A nanobody against a helix and strand of Rothia koreensis GMA10_02855

A valine near the end of a helix marks this site on the UPF0102 protein GMA10_02855 from Rothia koreensis. Around it lie other nonpolar side chains, a histidine and an arginine, and alongside runs a strand bearing two phenylalanines. All structures and binding effects described here are computed predictions, not measurements.

Target sequence: MNSRAATGRWGEDLAVAVMHVRGWSILHRNWRPKTAAHGLRGELDIIARENNSYVACEVKTRSTVDFGHPLEAIDENKARRLCLLANAWAVEEGIPPSTMRIDAIAVIGEPNTFSFEHRIGVL

Starting nanobody: EVQLVESGGGLVQTGDSLRLSCAASGSNISDNTPAWFRQAPGKQRELVARVTAEGTKNYADFAKVRFTISRDTAKQTVYLQMSSLRPEDTAVYYCAVLGPNGLYWGQGTQVTVSS

Folding the sequences together gives this model.
Amino acid sequence: MNSRAATGRWGEDLAVAVMHVRGWSILHRNWRPKTAAHGLRGELDIIARENNSYVACEVKTRSTVDFGHPLEAIDENKARRLCLLANAWAVEEGIPPSTMRIDAIAVIGEPNTFSFEHRIGVL
Amino acid sequence: EVQLVESGGGLVQTGDSLRLSCAASGSNISDNTPAWFRQAPGKQRELVARVTAEGTKNYADFAKVRFTISRDTAKQTVYLQMSSLRPEDTAVYYCAVLGPNGLYWGQGTQVTVSS
Repeated sequence: MNSRAATGRWGEDLAVAVMHVRGWSILHRNWRPKTAAHGLRGELDIIARENNSYVACEVKTRSTVDFGHPLEAIDENKARRLCLLANAWAVEEGIPPSTMRIDAIAVIGEPNTFSFEHRIGVL
Repeated sequence: EVQLVESGGGLVQTGDSLRLSCAASGSNISDNTPAWFRQAPGKQRELVARVTAEGTKNYADFAKVRFTISRDTAKQTVYLQMSSLRPEDTAVYYCAVLGPNGLYWGQGTQVTVSS
């Protein structure tokens, strides 16, 4: 994995594989609202279903922790945006927001040697 | 360190059967969820089958009838029994184990199905 984009794709692919092994259904990857609501931009990395819960999952990947833990990159502004995007998805799908949650996954390392941390309900 | 070594791949004819094995070390597969994935050239890696610690088995639609996942915890080995193989089953097959610290992969074993 030799680029930032390739590193990010590898981490997301790993997260999807983990979700599949857990029996989750992957509903969307890189989802964007159908209409750009006023000021709402960005995308949700992964939207999945765990039984009766819907999960928007943010994936952050780093080769090392030298620049801090990957999930430290989710500041207040990003957290707020993730919540707004998750609500937008729930509205488009016609589901109650109470069945929706936001998880975060940190992947540190390389394809052959990595650590994987899944934090449930982080926002 | 968890290590997974696949074996049993090879070149076979349409309609043949093949059993893949995955020897696990550094992890107790009775406490984890072993799985098989496959990746055909130019395609994304896709789940074939998984078996939970409780023994529940789940399969991708293409595998439900023709493939069976199993494990032998005494030998720390996971199996994929494939039958009625077709050319579209040609892929590198990867063993995976989901543990507390993430998903671990083997190096893969090539399965090639000729007409």

Numbering is sequential along each chain, with no antibody scheme. The target's site comprises helix residues L14, A17, V18, H20, V21 and R22, loop residue G23, and strand residues F114, S115 and F116. Every swap is in the nanobody, and each mutant is built on the incumbent, the best design so far, which is initially the starting sequence.

The first mutant is T33S+L98V+N101A. T33 in CDR1 rests against the target's V21, while in CDR3, L98 covers V18, V21 and R22, and N101 makes a backbone-to-backbone hydrogen bond with F116. Predicted binding drops sharply, and the model cannot place the nanobody reliably. Serine and valine each remove a carbon, which may leave V21 poorly covered.

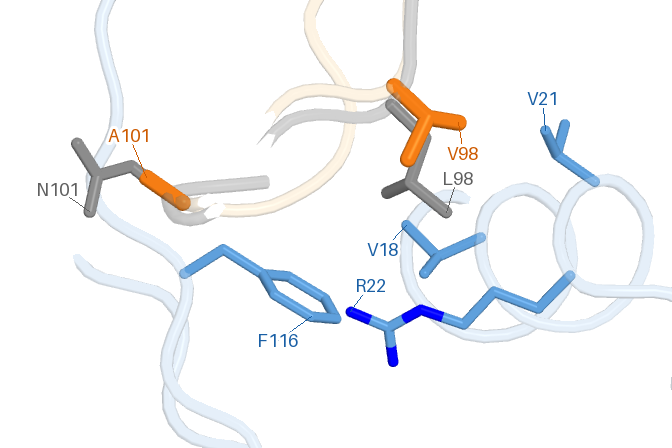
L98V and N101A near the target's V18, V21, R22 and F116, with old side chains gray, new ones orange and target residues blue. In every panel, a dashed line is a polar contact in that particular model; a bond that most other predictions lack is treated as absent in the text.

T33Q+R50P+N101S alters the same V21 and F116 contacts, along with R50 in CDR2, which hydrogen-bonds to the backbone of V21. The model estimates much weaker binding and finds no dependable arrangement. Proline cannot donate that hydrogen bond and may also distort the nanobody's strand.

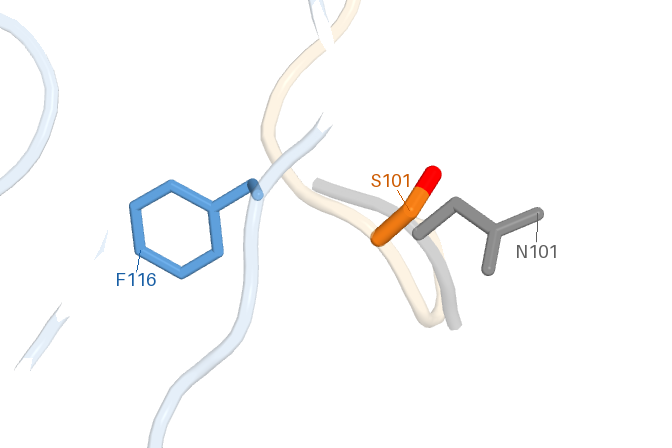
N101S beside the target's F116, overlaid on the earlier design's pose.

T33V+R50Y+L103W replaces two neighbors of V21 and the CDR3 leucine that lies across the target's A17, V18 and V21. In silico, affinity falls far below the incumbent's, with no trustworthy complex. Valine is close to threonine in size, so the likelier problems are the missing arginine and a tryptophan too bulky for this stretch of helix.

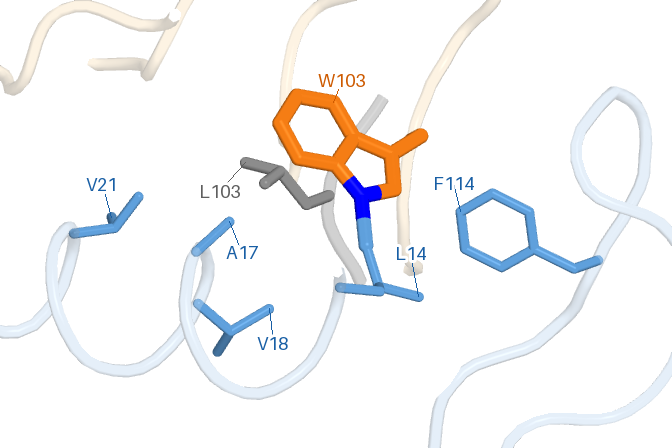
L103W among the target's L14, A17, V18, V21 and F114.

R50Y+L98T+L103Y changes the arginine bonded to V21 and both leucines on the target helix. Computed affinity decreases greatly, and the binding geometry becomes uncertain. Both leucine replacements bring hydroxyls to a greasy surface, where they would probably shed water without finding a partner.

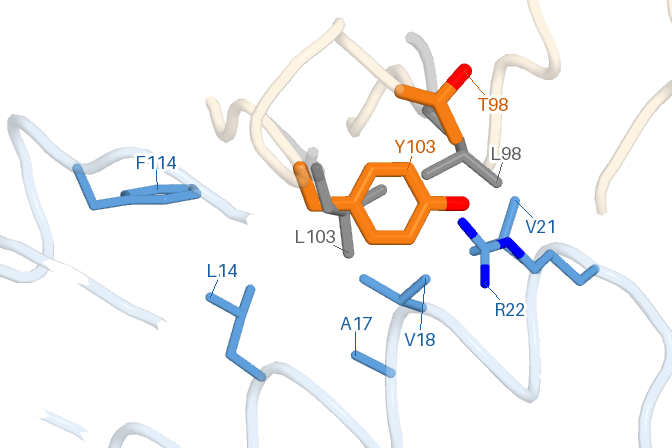
L103Y and L98T near the target's L14, A17, V18, V21, R22 and F114, superimposed on the earlier pose.

A35D+R50I+L98I involves three residues that meet V21, including the small A35 of CDR1. Introducing these swaps is predicted to lower binding severely, and no clear docking emerges. An aspartate buried against valine would be costly, and isoleucine cannot reproduce the hydrogen bond from R50.

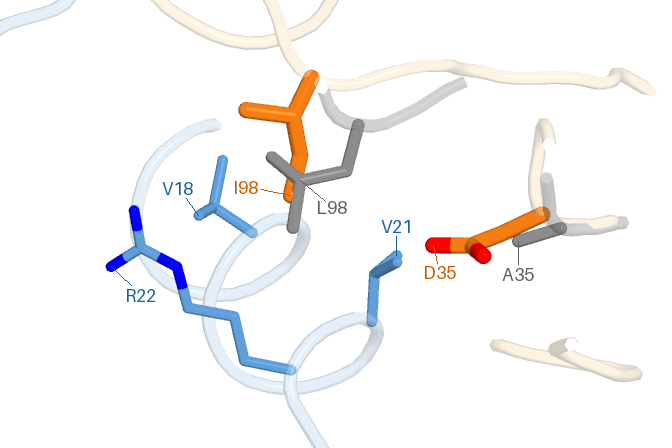
L98I and A35D by the target's V18, V21 and R22, overlaid on the earlier pose.

N28G+N58Q+G99S changes one residue in each CDR, none in steady contact with the target. Binding rises, per the model, and this mutant becomes the incumbent, carrying all three swaps forward. The longer Q58 just grazes the target's G23, while G28 and S99 still make no lasting contact. So faint a touch hardly explains the gain, which might instead come from altered loop conformations. In this incumbent, R50 leans against V21, and N101 only brushes F114 and F116.

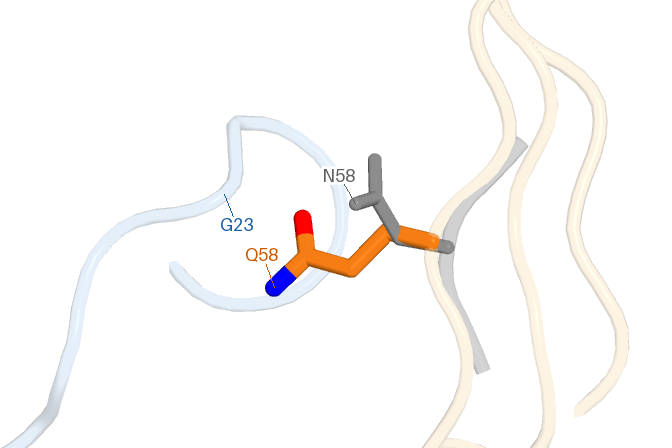
N58Q beside the target's G23.

T33K+L98D+L103I changes the threonine on V21 and the leucines that together span A17, V18, V21 and R22. The model estimates a large loss of binding and gives no reliable placement. Although aspartate could in principle pair with the target's R22, it and the lysine would put charges beside V21, which probably outweighs any such attraction.

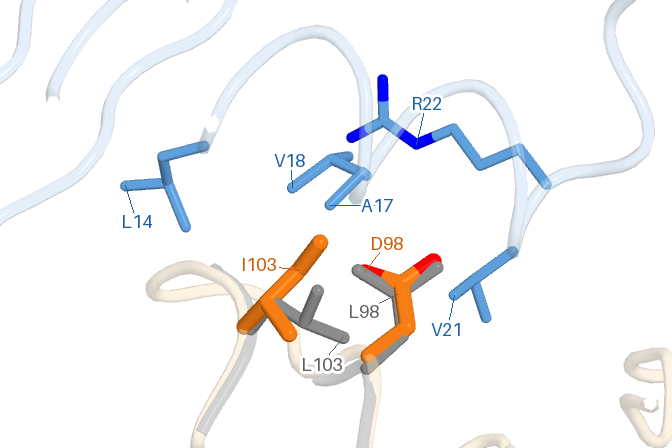
L103I and L98D near the target's L14, A17, V18, V21 and R22, superimposed on the earlier pose.

T33V+R50G+P100A replaces two residues lying against V21 and a CDR3 proline that skims F116. In silico, affinity declines steeply, and the complex is unresolved. Glycine removes the whole side chain at position 50, likely opening a gap beside V21, and losing the proline may loosen the loop.

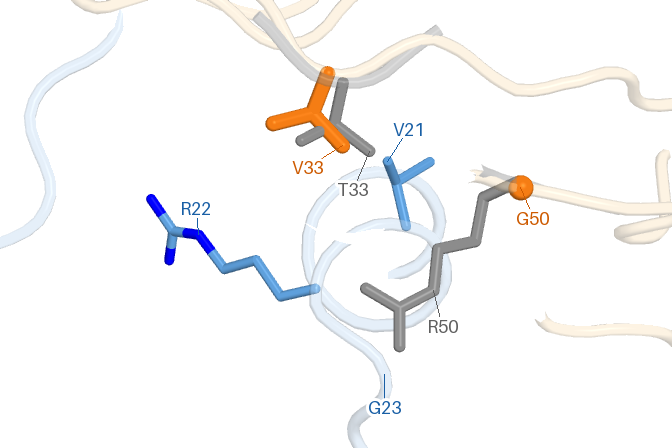
R50G and T33V by the target's V21, R22 and G23, overlaid on the earlier pose.

T33Y+N101Y+G102Y puts tyrosines in place of the threonine on V21 and two CDR3 residues at the target strand, where N101 brushes F114 and F116 and G102 brushes F116. Computed affinity decreases relative to the incumbent, though the model still places the complex. Y101 makes a backbone hydrogen bond with F116, and Y102 settles against F114 and S115. R50 also gains contact with R22 and G23, and L98 with F116, but Y33 only grazes V21. A poorer fit at that valine may outweigh the added contacts, which by themselves do not explain the decline.

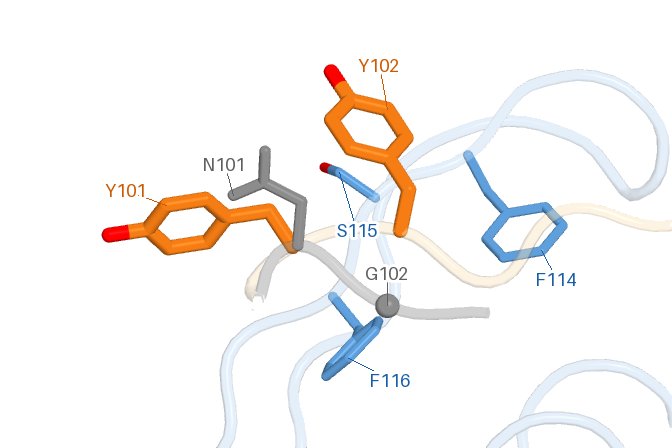
G102Y and N101Y along the target's F114, S115 and F116.

T33S+A35M+G102D changes both CDR1 contacts with V21 and the glycine at the edge of F116. Introducing them is expected to lower binding greatly, and no credible pose remains. Methionine plausibly crowds the space that alanine leaves for V21, and aspartate brings a charge near the aromatic strand residues.

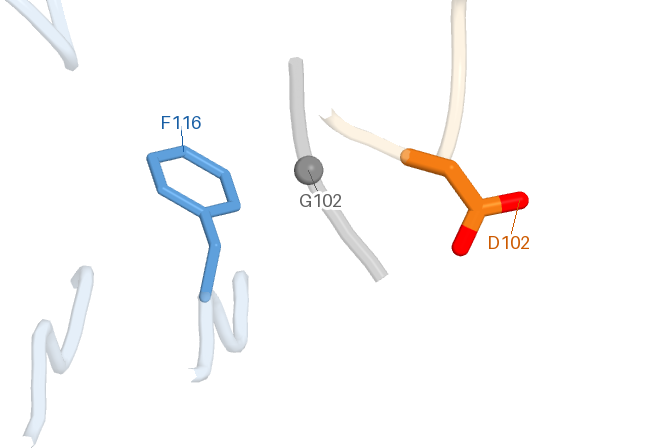
G102D beside the target's F116.

T33V+R50T+G102A swaps the threonine and arginine against V21 and the glycine near F116. Binding drops heavily, per the model, with no settled orientation. The valine and alanine are modest changes, so suspicion falls on threonine being too short to stand in for R50, though this mutant cannot separate the three.

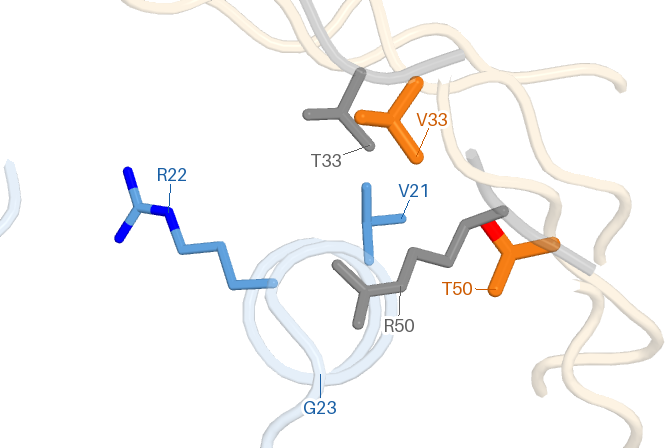
R50T and T33V by the target's V21, R22 and G23.

T33Y+R50S+L103I alters three contacts with V21, of which L103 also reaches A17 and V18. The model estimates far weaker binding and cannot dock the mutant convincingly. An earlier mutant with Y33 kept a defined pose, which points toward the short serine or the isoleucine, whose branch near the backbone gives it a different shape from leucine.

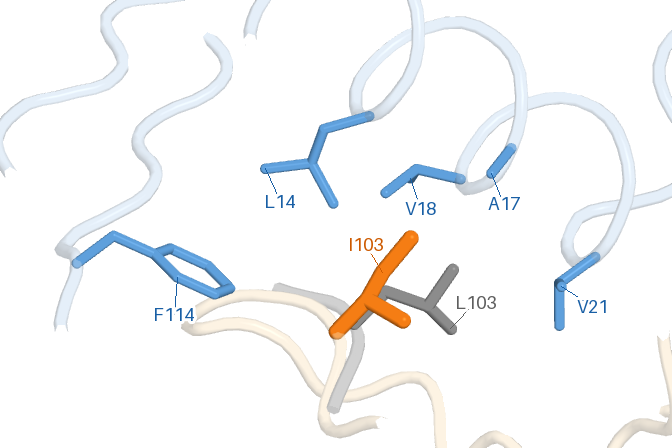
L103I among the target's L14, A17, V18, V21 and F114, superimposed on the earlier pose.

R50Y+L98E+G102V replaces the arginine on V21, the leucine over V18, V21 and R22, and the glycine near F116. In silico, affinity ends up far below the incumbent's, and the interface is undefined. Glutamate, like aspartate before it, offers no sign of rescue through the target's R22, perhaps because position 98 also has to cover two valines.

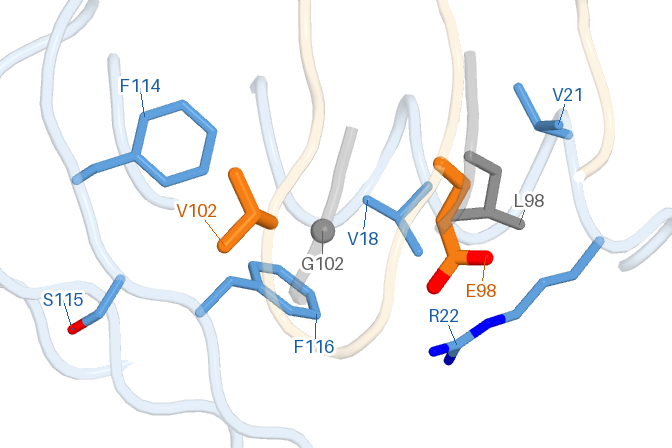
L98E and G102V near the target's V18, V21, R22 and F114 to F116, overlaid on the earlier pose.

N32Y+K57A+G102N changes residues in CDR1 and CDR2 that have no steady target contact, plus the glycine that skims F116. Computed affinity increases greatly, and the mutant becomes the incumbent with all three swaps. N102 lies against the target's F114 and hydrogen-bonds to its backbone, while R50 gains contact with G23 and L98 with F116. A small neutral amide seems well suited to the polar backbone of this strand. Y32 and A57 stay off the target but could contribute indirectly, so the gain belongs to the set.

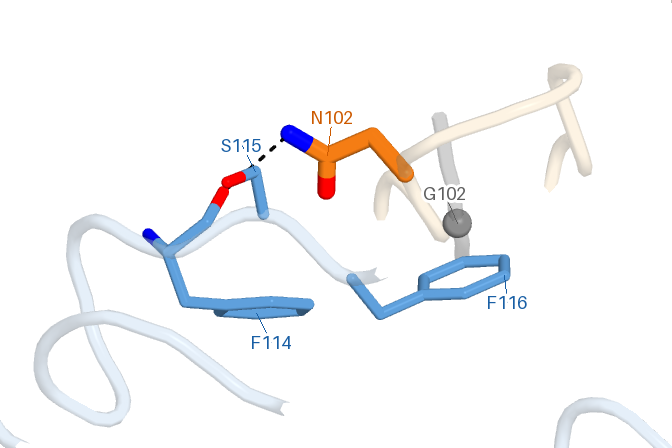
G102N alongside the target's F114, S115 and F116.

T33P+L98Y+P100I replaces the threonine on V21, the proline near F116, and the leucine that now spans V18, V21, R22 and F116. Introducing these swaps is predicted to lower binding drastically, leaving no dependable pose. Tyrosine may not fit between the target's helix and strand, and adding one proline while removing another could reshape both loops.

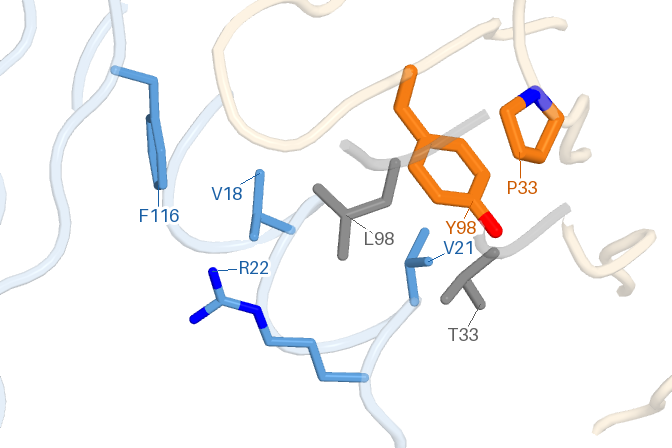
L98Y and T33P near the target's V18, V21, R22 and F116.

A35L+L98E+L103F changes the alanine against V21, the leucine bridging helix and strand, and L103, which now rests on L14, A17 and V18. Binding drops steeply, per the model, and the nanobody's position is again uncertain. Two enlarged side chains and a new charge probably disrupt a closely fitted nonpolar patch.

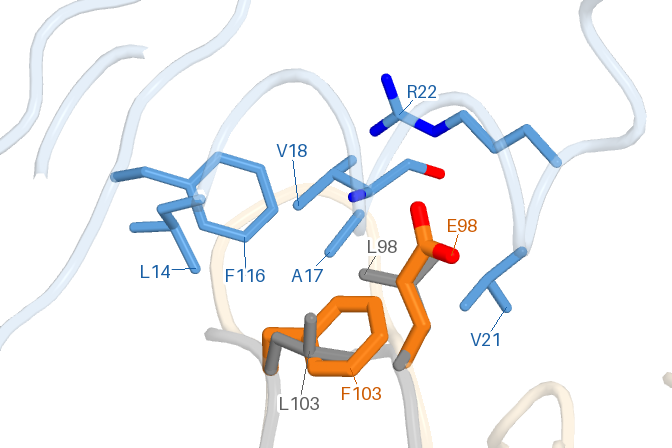
L103F and L98E near the target's L14, A17, V18, V21, R22 and F116, superimposed on the earlier pose.

The best design overall carries N28G+N32Y+K57A+N58Q+G99S+G102N. It is predicted to bind far better than the starting nanobody, with a confidently modelled interface.

Final nanobody: EVQLVESGGGLVQTGDSLRLSCAASGSGISDYTPAWFRQAPGKQRELVARVTAEGTAQYADFAKVRFTISRDTAKQTVYLQMSSLRPEDTAVYYCAVLSPNNLYWGQGTQVTVSS

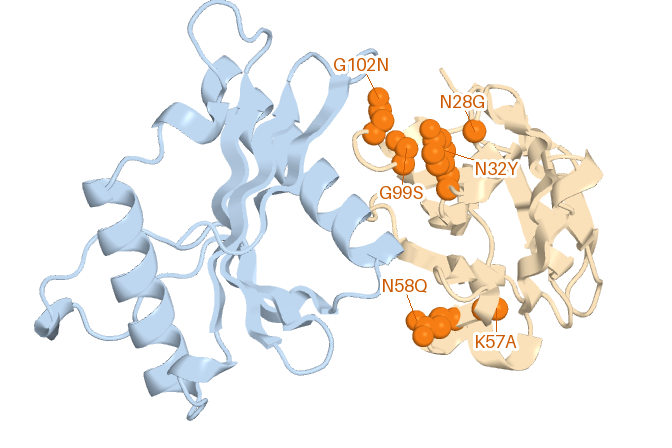
The whole final complex, with the target pale blue, the nanobody pale orange and side chains that differ from the start as orange spheres.

The predictions favor a close, largely nonpolar fit around the target's V21. On the nanobody, that means compact T33 and A35, leucine at 98 to bridge V18, V21, R22 and F116, and leucine at 103 to cover L14, A17 and V18. Position 50 appears to need arginine, long enough to lie along V21, R22 and G23 and able to hydrogen-bond to the backbone of V21. The framework completes the patch, with F37 on A17, H20 and V21, L47 on H20, and W105 on A17, though these were never varied.

At the target strand, the predictions favor hydrogen bonds to the backbone, made by the main chain of N101 with F116 and by N102 with F114. Both predicted gains come from changing peripheral residues while keeping the helix contacts. What they disfavor is charge beside the target's valines, extra bulk at 35, aromatic or beta-branched replacements for the leucines, and loss of R50. Every mutant that alters A35, R50, L98 or L103 fares far worse in the model, but swaps always come in threes, so each position's individual preference remains an inference.